Interviewer: The target is a HigA family addiction module antidote protein from Alphaproteobacteria: MARSTAAVGPRDWLPNPTPADILLEDFLKPIGMSQTALAKAIGLPPRRINEIVRGKRAVSADIDLRLGRYWRLSDGFWLGLQNSYDLME

The starting nanobody, numbered sequentially along its chain, is: QVQLVESGGALVQPGGSLRLSCAASGFTTNIIFVKWYRQAPGKEREWVAGINYLAGIKSYEDSVEGRFTISRDDARNTVYLQMNSLKPEDTAVYYCTKIVYDSSRGGALVYWGQGTQVTVSS

In silico complex, binder last:
Amino acid sequence: MARSTAAVGPRDWLPNPTPADILLEDFLKPIGMSQTALAKAIGLPPRRINEIVRGKRAVSADIDLRLGRYWRLSDGFWLGLQNSYDLME
Amino acid sequence: QVQLVESGGALVQPGGSLRLSCAASGFTTNIIFVKWYRQAPGKEREWVAGINYLAGIKSYEDSVEGRFTISRDDARNTVYLQMNSLKPEDTAVYYCTKIVYDSSRGGALVYWGQGTQVTVSS
Repeated sequence: MARSTAAVGPRDWLPNPTPADILLEDFLKPIGMSQTALAKAIGLPPRRINEIVRGKRAVSADIDLRLGRYWRLSDGFWLGLQNSYDLME
Repeated sequence: QVQLVESGGALVQPGGSLRLSCAASGFTTNIIFVKWYRQAPGKEREWVAGINYLAGIKSYEDSVEGRFTISRDDARNTVYLQMNSLKPEDTAVYYCTKIVYDSSRGGALVYWGQGTQVTVSS
């Protein structure tokens, strides 16, 4: 929620999309890419990507850079998404 | 201040069609994702469809693919969800969200609308 007072968007029970939601829904799903294929492409064990997707592991600076290089995103892109979600709390 | 307004929700019979709109009041810059979510009573939020503005690609949840089409009209700062072949299980409040990112600020801003009710019932 970006507003300063009582929610203007959905009420308290509809949380913001997480970095995991965005990775799955907006990056992997549209191109039919598996978590395993992504992990191999950026040089990480598949478990690492799966943990991020399941919300059990935060995006680190290293992972942010690897994902950003793969999709040609600005440094800090995924960390910025994570920060916005965390500040929601 | 950016505000999002969903519209187009209605009561329709199974097999019918609706077009939902998500219009921004004010202005929105550096949009990176626009997404539709829905929530039925007693269920958790469900992702429906999205546009990744960075890649210029669209995506759909499996149960709606082939029936729903997301589109955008940048001149009107509006995103649409065309829903065809509607089923009772599509009944929900539909919400749009716009995610704006500014790398100079290191963060994302997430905007939600108030939702529009879609009811599919004979």

Designer: All structures and binding outcomes here are computer predictions, not measurements.

Interviewer: The first round is K35R+Y101P. The binder's Lys35, in CDR1, forms salt bridges with target Glu25 and Asp26, while its Tyr101, in CDR3, grazes target Phe77. Does the pair improve complementarity?

Designer: No, predicted binding worsens. The variant has no reliable modelled placement, and the effects of the two substitutions cannot be separated. The starting design remains the incumbent.

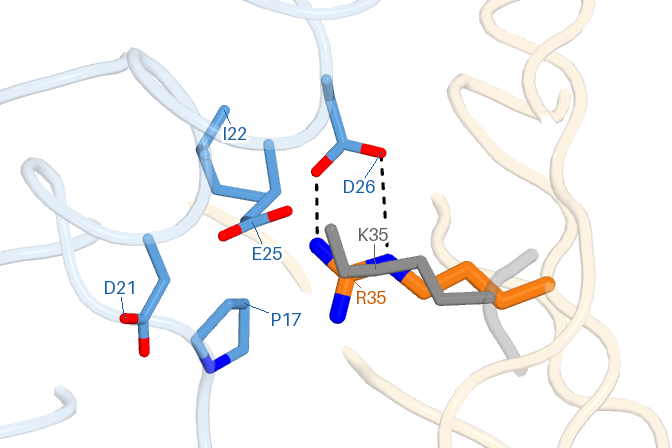
K35R, with the old side chain in gray, the new one in orange, and target residues including Glu25 and Asp26 in blue. Only one of the repeated predictions is pictured each time, with dashes for its possible hydrogen bonds; the description keeps to bonds found in a majority of the models.

Interviewer: S103V+A108Y changes CDR3. Ser103 has no consistent contact, while Ala108 rests on target Leu81 and hydrogen bonds through its backbone to target Ser84. Is binding worse or better?

Designer: Worse, in the prediction. No dependable pose emerges, so the contacts cannot say which substitution is responsible.

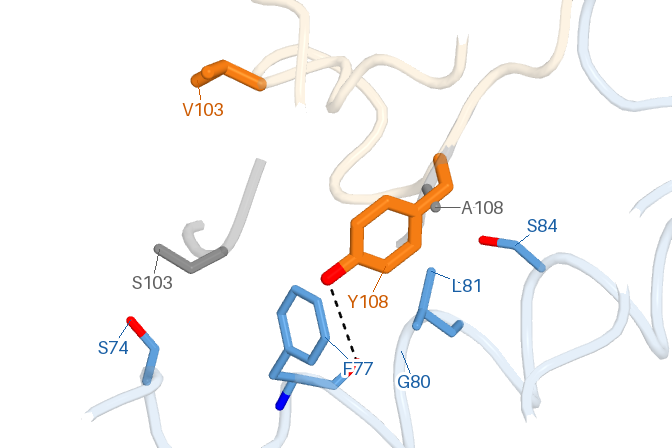
S103V+A108Y, with target Phe77, Leu81 and Ser84.

Interviewer: Val110 in CDR3 lies against target Asn16. Is the V110W variant a stronger binder than the incumbent, or a weaker one?

Designer: A stronger one, as modelled, and it becomes the incumbent. Trp110 spreads across target Asn16, Pro17, Ser84, Tyr85 and Met88 and hydrogen bonds to the Pro17 backbone. Binder Leu109 also gains target Met88, though binder Ile99 leaves Pro17. The large indole probably covers surface that valine cannot reach.

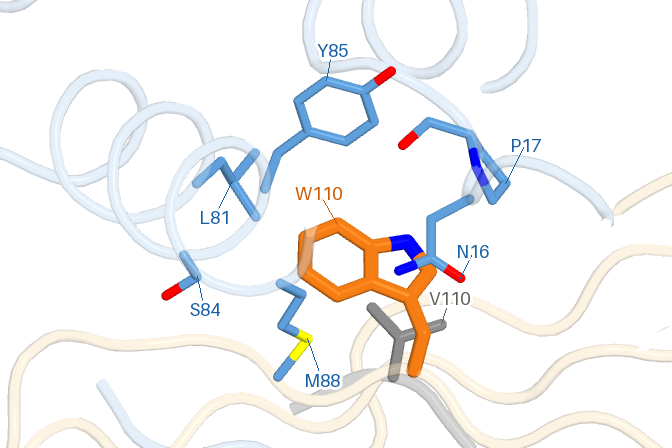
V110W, with target Asn16, Pro17, Ser84, Tyr85 and Met88.

Interviewer: In this incumbent, the binder's Tyr101 packs against target Phe77. Does Y101S improve the fit?

Designer: No, computed binding worsens sharply, with no trustworthy pose. Serine keeps a hydroxyl but lacks the ring, which suggests that aromatic bulk is useful here.

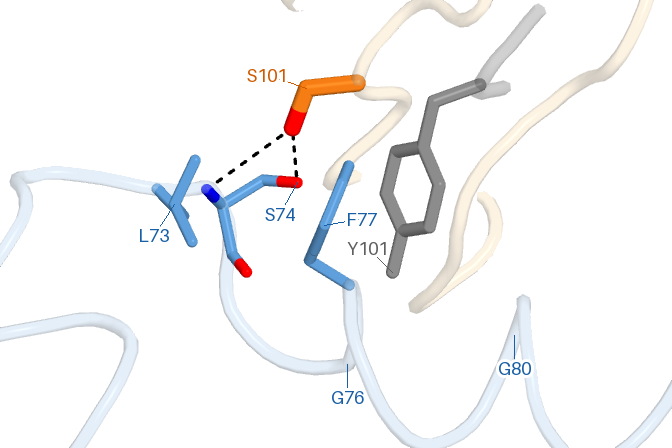
Y101S, with target Leu73, Ser74 and Phe77.

Interviewer: S59D+Y101D replaces that same tyrosine along with CDR2's Ser59, which hydrogen bonds to the target's Glu25 backbone and touches its Lys29 and Pro30. Is binding worse or better?

Designer: It is predicted to be worse. Asp59 makes no lasting contact, while Asp101 hydrogen bonds to target Ser74 and still meets Phe77. The binder shifts, and its Lys35 loses the salt bridge to Glu25. A carboxylate at position 59 may be unwelcome beside the target's acidic residues, but this pair does not isolate that effect.

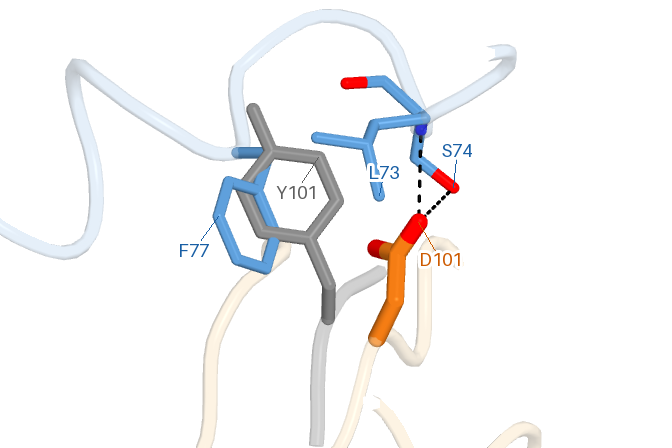
Y101D, with the old binder laid onto the new pose beside target Leu73, Ser74 and Phe77.

Interviewer: S59N changes only the binder serine that bonds to the target's Glu25 backbone. Is this a stronger binder or a weaker one?

Designer: A far weaker one, by prediction, with no reliable placement. Asparagine can hydrogen bond too, but its longer side chain may not suit the spacing.

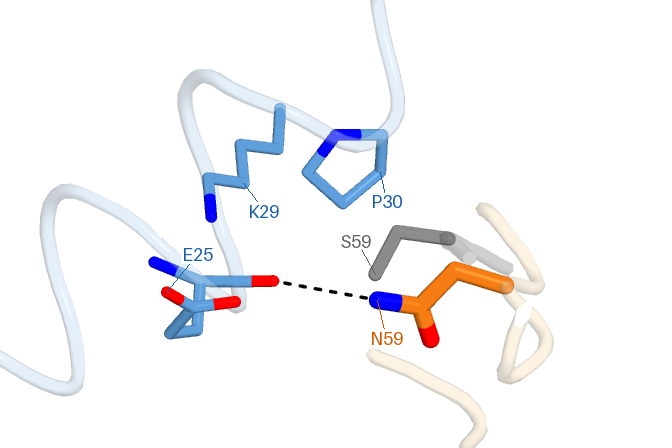
S59N, with target Glu25, Lys29 and Pro30.

Interviewer: Now K35R comes alone. The binder's Lys35 touches target Pro17 and pairs with Glu25 and Asp26. Does arginine improve complementarity?

Designer: No, modelled binding worsens greatly. Arg35 pairs with target Asp21 and Asp26 in a shifted pose, and binder Tyr37 loses its hold on Pro17 and Glu25. The charge is unchanged, so the bulkier guanidinium group is the likely difficulty.

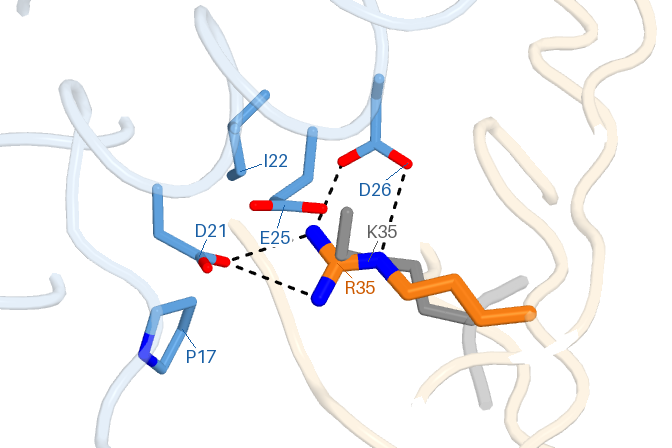
K35R, with target Pro17, Asp21, Glu25 and Asp26.

Interviewer: S59R+Y111E replaces the binder's Ser59, beside target Glu25, Lys29 and Pro30, and CDR3's Tyr111, which leans on target Ala6. Is binding worse or better?

Designer: Much worse, as computed, and no pose is dependable. Losing the serine could be enough, given S59N, but the glutamate may contribute.

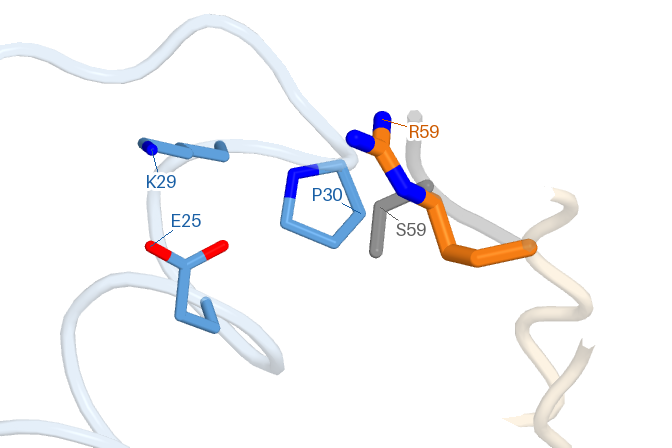
S59R, with target Glu25, Lys29 and Pro30.

Interviewer: Next is A55L+G107R. Ala55 in CDR2 has no regular partner, and Gly107 in CDR3 only brushes target Gly80 and Ser84. Is the variant stronger or weaker?

Designer: Stronger, in the prediction, so both substitutions join V110W in the incumbent. Leu55 settles against target Phe27 and Trp71, while Arg107 just skims target Ser84 and Leu87. Leucine covering an aromatic patch is a plausible reason, though neither change is tested alone.

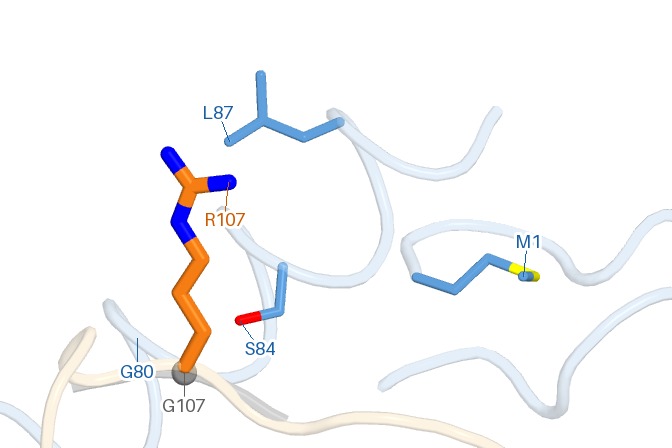
G107R, with target Gly80, Ser84 and Leu87.

Interviewer: Lys58 in CDR2 scarcely reaches target Pro30. Does K58R improve the fit?

Designer: No, expected binding is about the same, and the lysine stays. Arginine makes the same glancing contact, so it probably has little to act on.

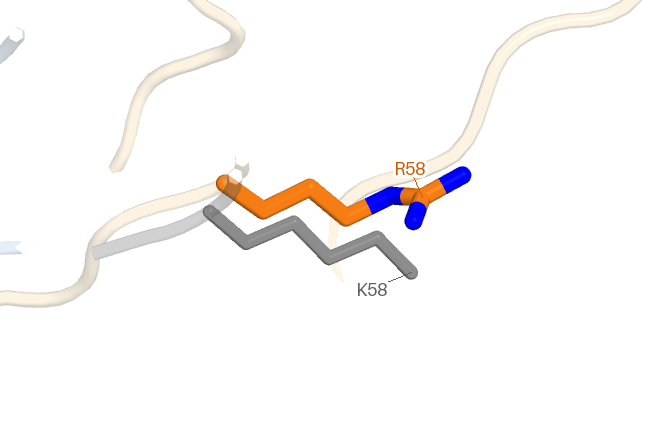
K58R, with no target residue close enough to be drawn.

Interviewer: The binder's Ser59 still bonds to the target's Glu25 backbone and touches its Lys29 and Pro30. Is binding worse or better with S59T?

Designer: Far worse, as modelled. Thr59 keeps only the Pro30 contact, the pose moves, and binder Lys35 loses its salt bridge to Glu25. Even an added methyl group seems to keep the hydroxyl from its backbone partner, consistent with every larger residue tried here.

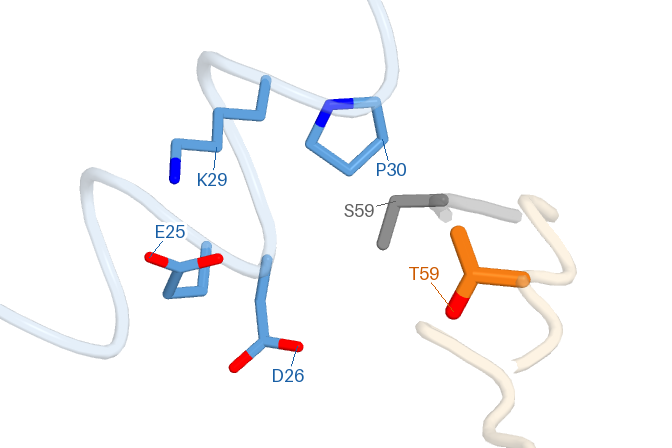
S59T, with target Glu25, Asp26, Lys29 and Pro30.

Interviewer: K35R comes up on the present incumbent, where Lys35 still meets target Pro17, Glu25 and Asp26. Does it make a stronger binder or a weaker one?

Designer: A much weaker one is predicted. Arg35 bridges only to Asp26, the binder shifts, and its Tyr37 again loses Pro17 and Glu25. The repetition suggests that lysine's shape matters as well as its charge.

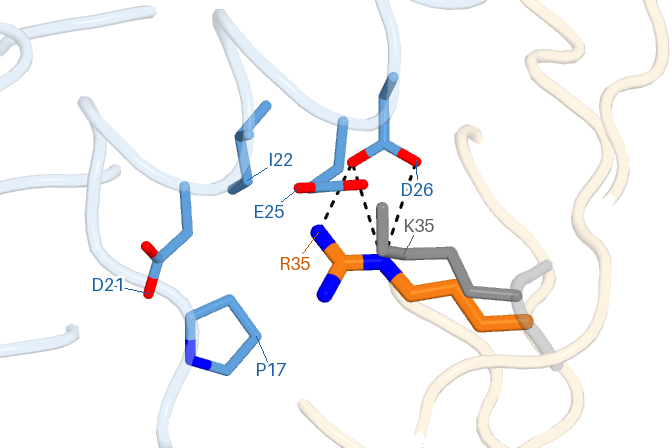
K35R, with target Pro17, Asp21, Glu25 and Asp26.

Interviewer: G50H+K58Y alters CDR2, where Gly50 has no stable contact and Lys58 grazes target Pro30. Does it improve complementarity?

Designer: No, computed binding falls steeply. His50 hydrogen bonds to target Asp26 and touches Pro30, while Tyr58 finds no steady partner. In the altered pose, binder Phe33 leaves target Phe77 and binder Lys35 loses its bridge to target Glu25. The histidine may displace the binder, though the tyrosine cannot be cleared.

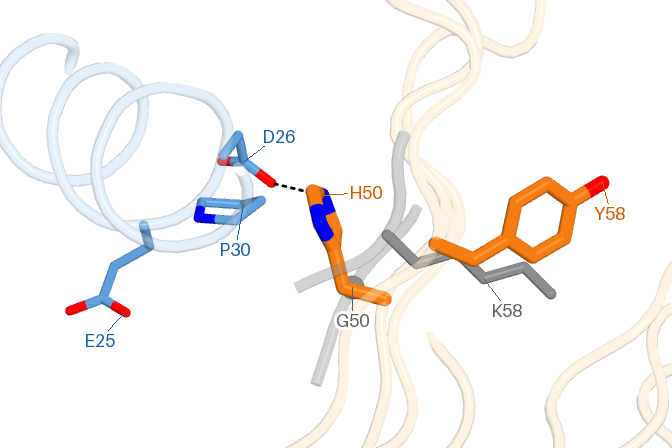
G50H+K58Y, with target Glu25, Asp26 and Pro30.

Interviewer: Ala108 in CDR3 now offers just a backbone hydrogen bond to target Ser84. Is binding worse or better with A108W?

Designer: Better, by prediction, and this becomes the incumbent. Trp108 keeps that bond and lies across target Phe77, Gly80, Leu81 and Ser84. Gly80 has no side chain, which probably leaves room on the helix for a broad ring. That seems to outweigh losses elsewhere, including binder Trp110's contact with target Met88. Tyrosine came with S103V in a different background, so its result neither confirms nor excludes other aromatics here.

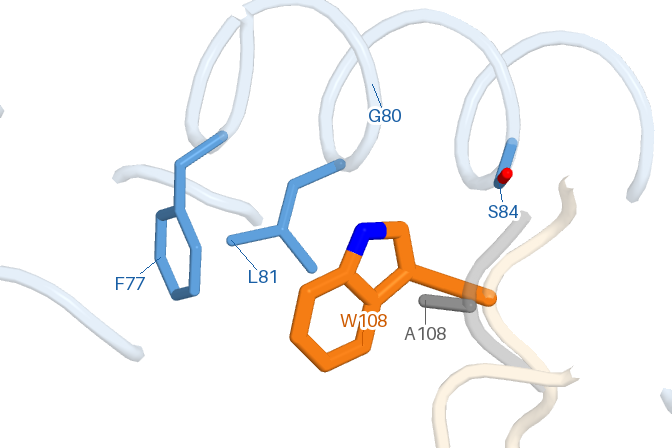
A108W, with target Phe77, Gly80, Leu81 and Ser84.

Interviewer: The binder's Gly50 now lightly touches target Asp26. Is the G50L variant stronger or weaker than the incumbent?

Designer: Far weaker, as modelled. Leu50 presses on target Asp26 and Pro30, but binder Phe33 loses target Phe77 and binder Asn52 stops packing against Asp26. Together with the histidine variant, this suggests that a bulky side chain here disturbs its neighbours.

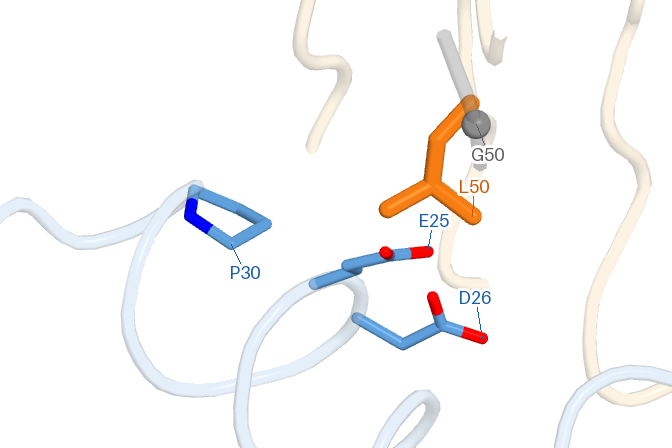
G50L, with target Glu25, Asp26 and Pro30.

Interviewer: Tyr111 in CDR3 now rests on target Ala7. Does Y111N improve the fit?

Designer: No, predicted binding is essentially unchanged, and the incumbent stands. Asn111 holds no consistent contact, while binder Trp110 regains target Met88. The tyrosine's touch near the target's N terminus appears to matter little.

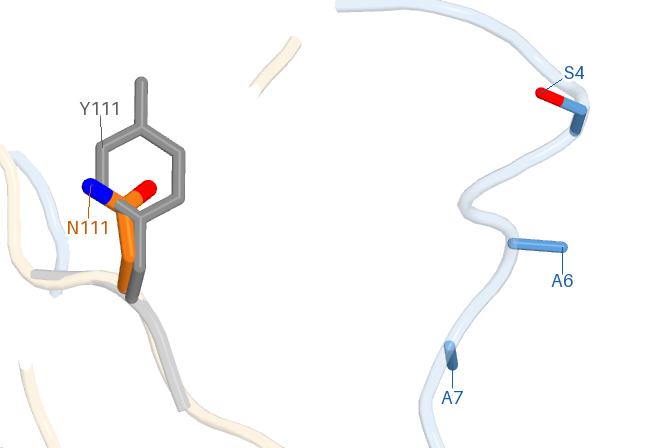
Y111N, with target Ser4, Ala6 and Ala7.

Interviewer: Ile57 in CDR2 sits against target Pro30. Is binding worse or better with I57V?

Designer: Neither; it is computed to be about the same, so the isoleucine stays. Valine also reaches Pro30, and the smaller branched side chain is apparently enough.

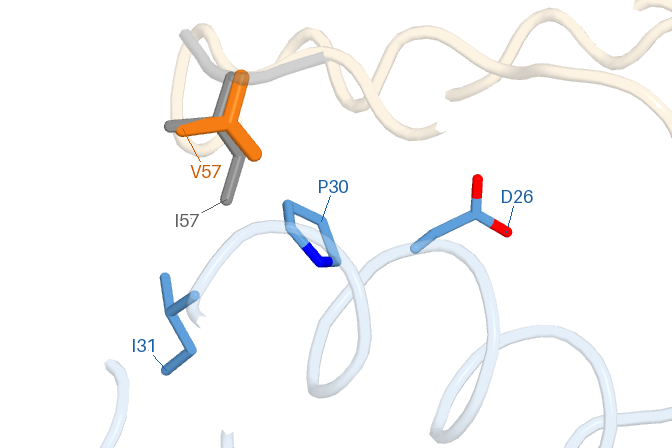
I57V, with target Asp26, Pro30 and Ile31.

Interviewer: N52F+Y111S replaces CDR2's Asn52, which touches target Asp26 and hydrogen bonds to its backbone, and the binder's Tyr111, on target Ala7. Is the variant stronger or weaker?

Designer: Much weaker, in the prediction, with no credible pose. Since position 111 tolerates asparagine, suspicion falls on Phe52, whose side chain cannot form that hydrogen bond. The pair leaves this unproven.

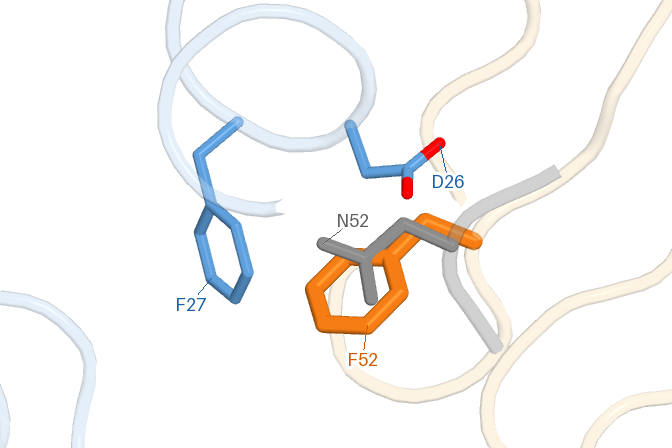
N52F, with target Asp26 and Phe27.

Interviewer: Leu54 in CDR2 packs against target Phe77. Does L54I improve complementarity?

Designer: No, modelled binding worsens greatly. Ile54 meets target Phe27 and Leu73 instead, and as the pose shifts, binder Phe33 loses Phe77 and binder Lys35 loses its bridge to target Glu25. The two side chains are the same size, so branching closer to the backbone is the likely cause.

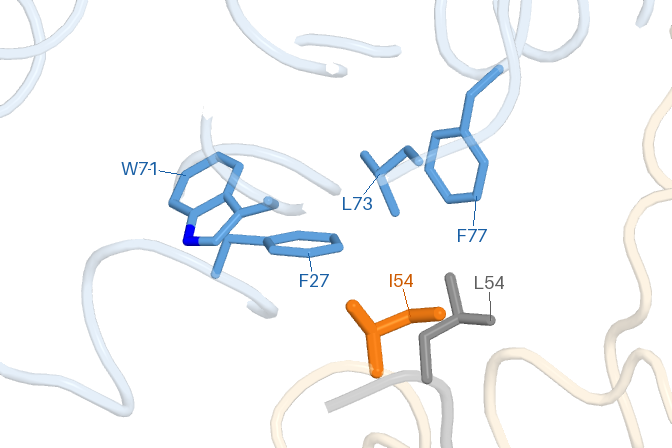
L54I, with target Phe27, Trp71, Leu73 and Phe77.

Interviewer: Which design ranks best overall?

Designer: The one carrying A55L+G107R+A108W+V110W. It is predicted to bind far better than the start, and its interface is modelled with confidence. Its sequence is: QVQLVESGGALVQPGGSLRLSCAASGFTTNIIFVKWYRQAPGKEREWVAGINYLLGIKSYEDSVEGRFTISRDDARNTVYLQMNSLKPEDTAVYYCTKIVYDSSRGRWLWYWGQGTQVTVSS

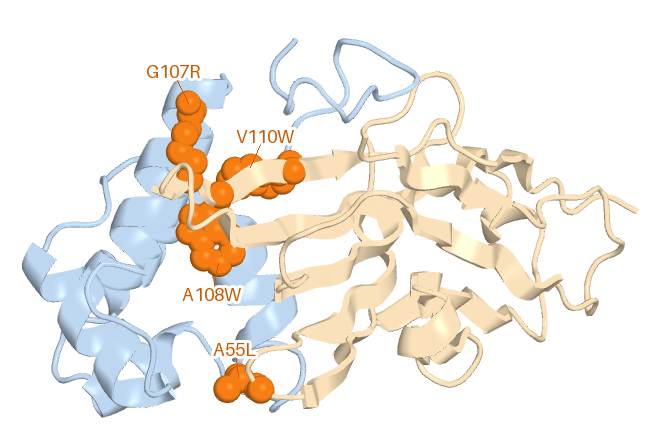
The whole final complex, with the target in pale blue, the binder in pale orange, and the side chains that differ from the start as orange spheres.

Interviewer: What does this target want from a binder?

Designer: The predictions favor a closely fitted polar centre with hydrophobic packing around it. At the centre, the binder's Lys35 pairs with target Glu25 and Asp26, its Ser59 and Asn52 hydrogen bond to their backbones, and its Gly50 appears to leave necessary room.

Around that, they favor tryptophans at binder positions 108 and 110, covering the target helix from Phe77 to Tyr85 and the loop at Asn16 and Pro17. The binder's Phe33, Leu54 and Leu55 meet the aromatic patch of target Phe27, Trp71 and Phe77, although Leu55's benefit cannot be separated from that of Arg107. The framework adds contacts through Tyr37, Arg45, Trp47, Asp62, Tyr95 and Trp112, none of which is varied here.

Binder positions 57, 58 and 111 tolerate the single substitutions tried, without gain. The predictions disfavor bulk at 50, anything tried in place of serine at 59, and probably loss of the amide at 52. They also favor keeping Tyr101, even though it is not a steady contact in the final complex. Above all, they caution against assuming that similar residues are interchangeable: K35R, S59T and L54I each shift the pose and sharply weaken predicted binding.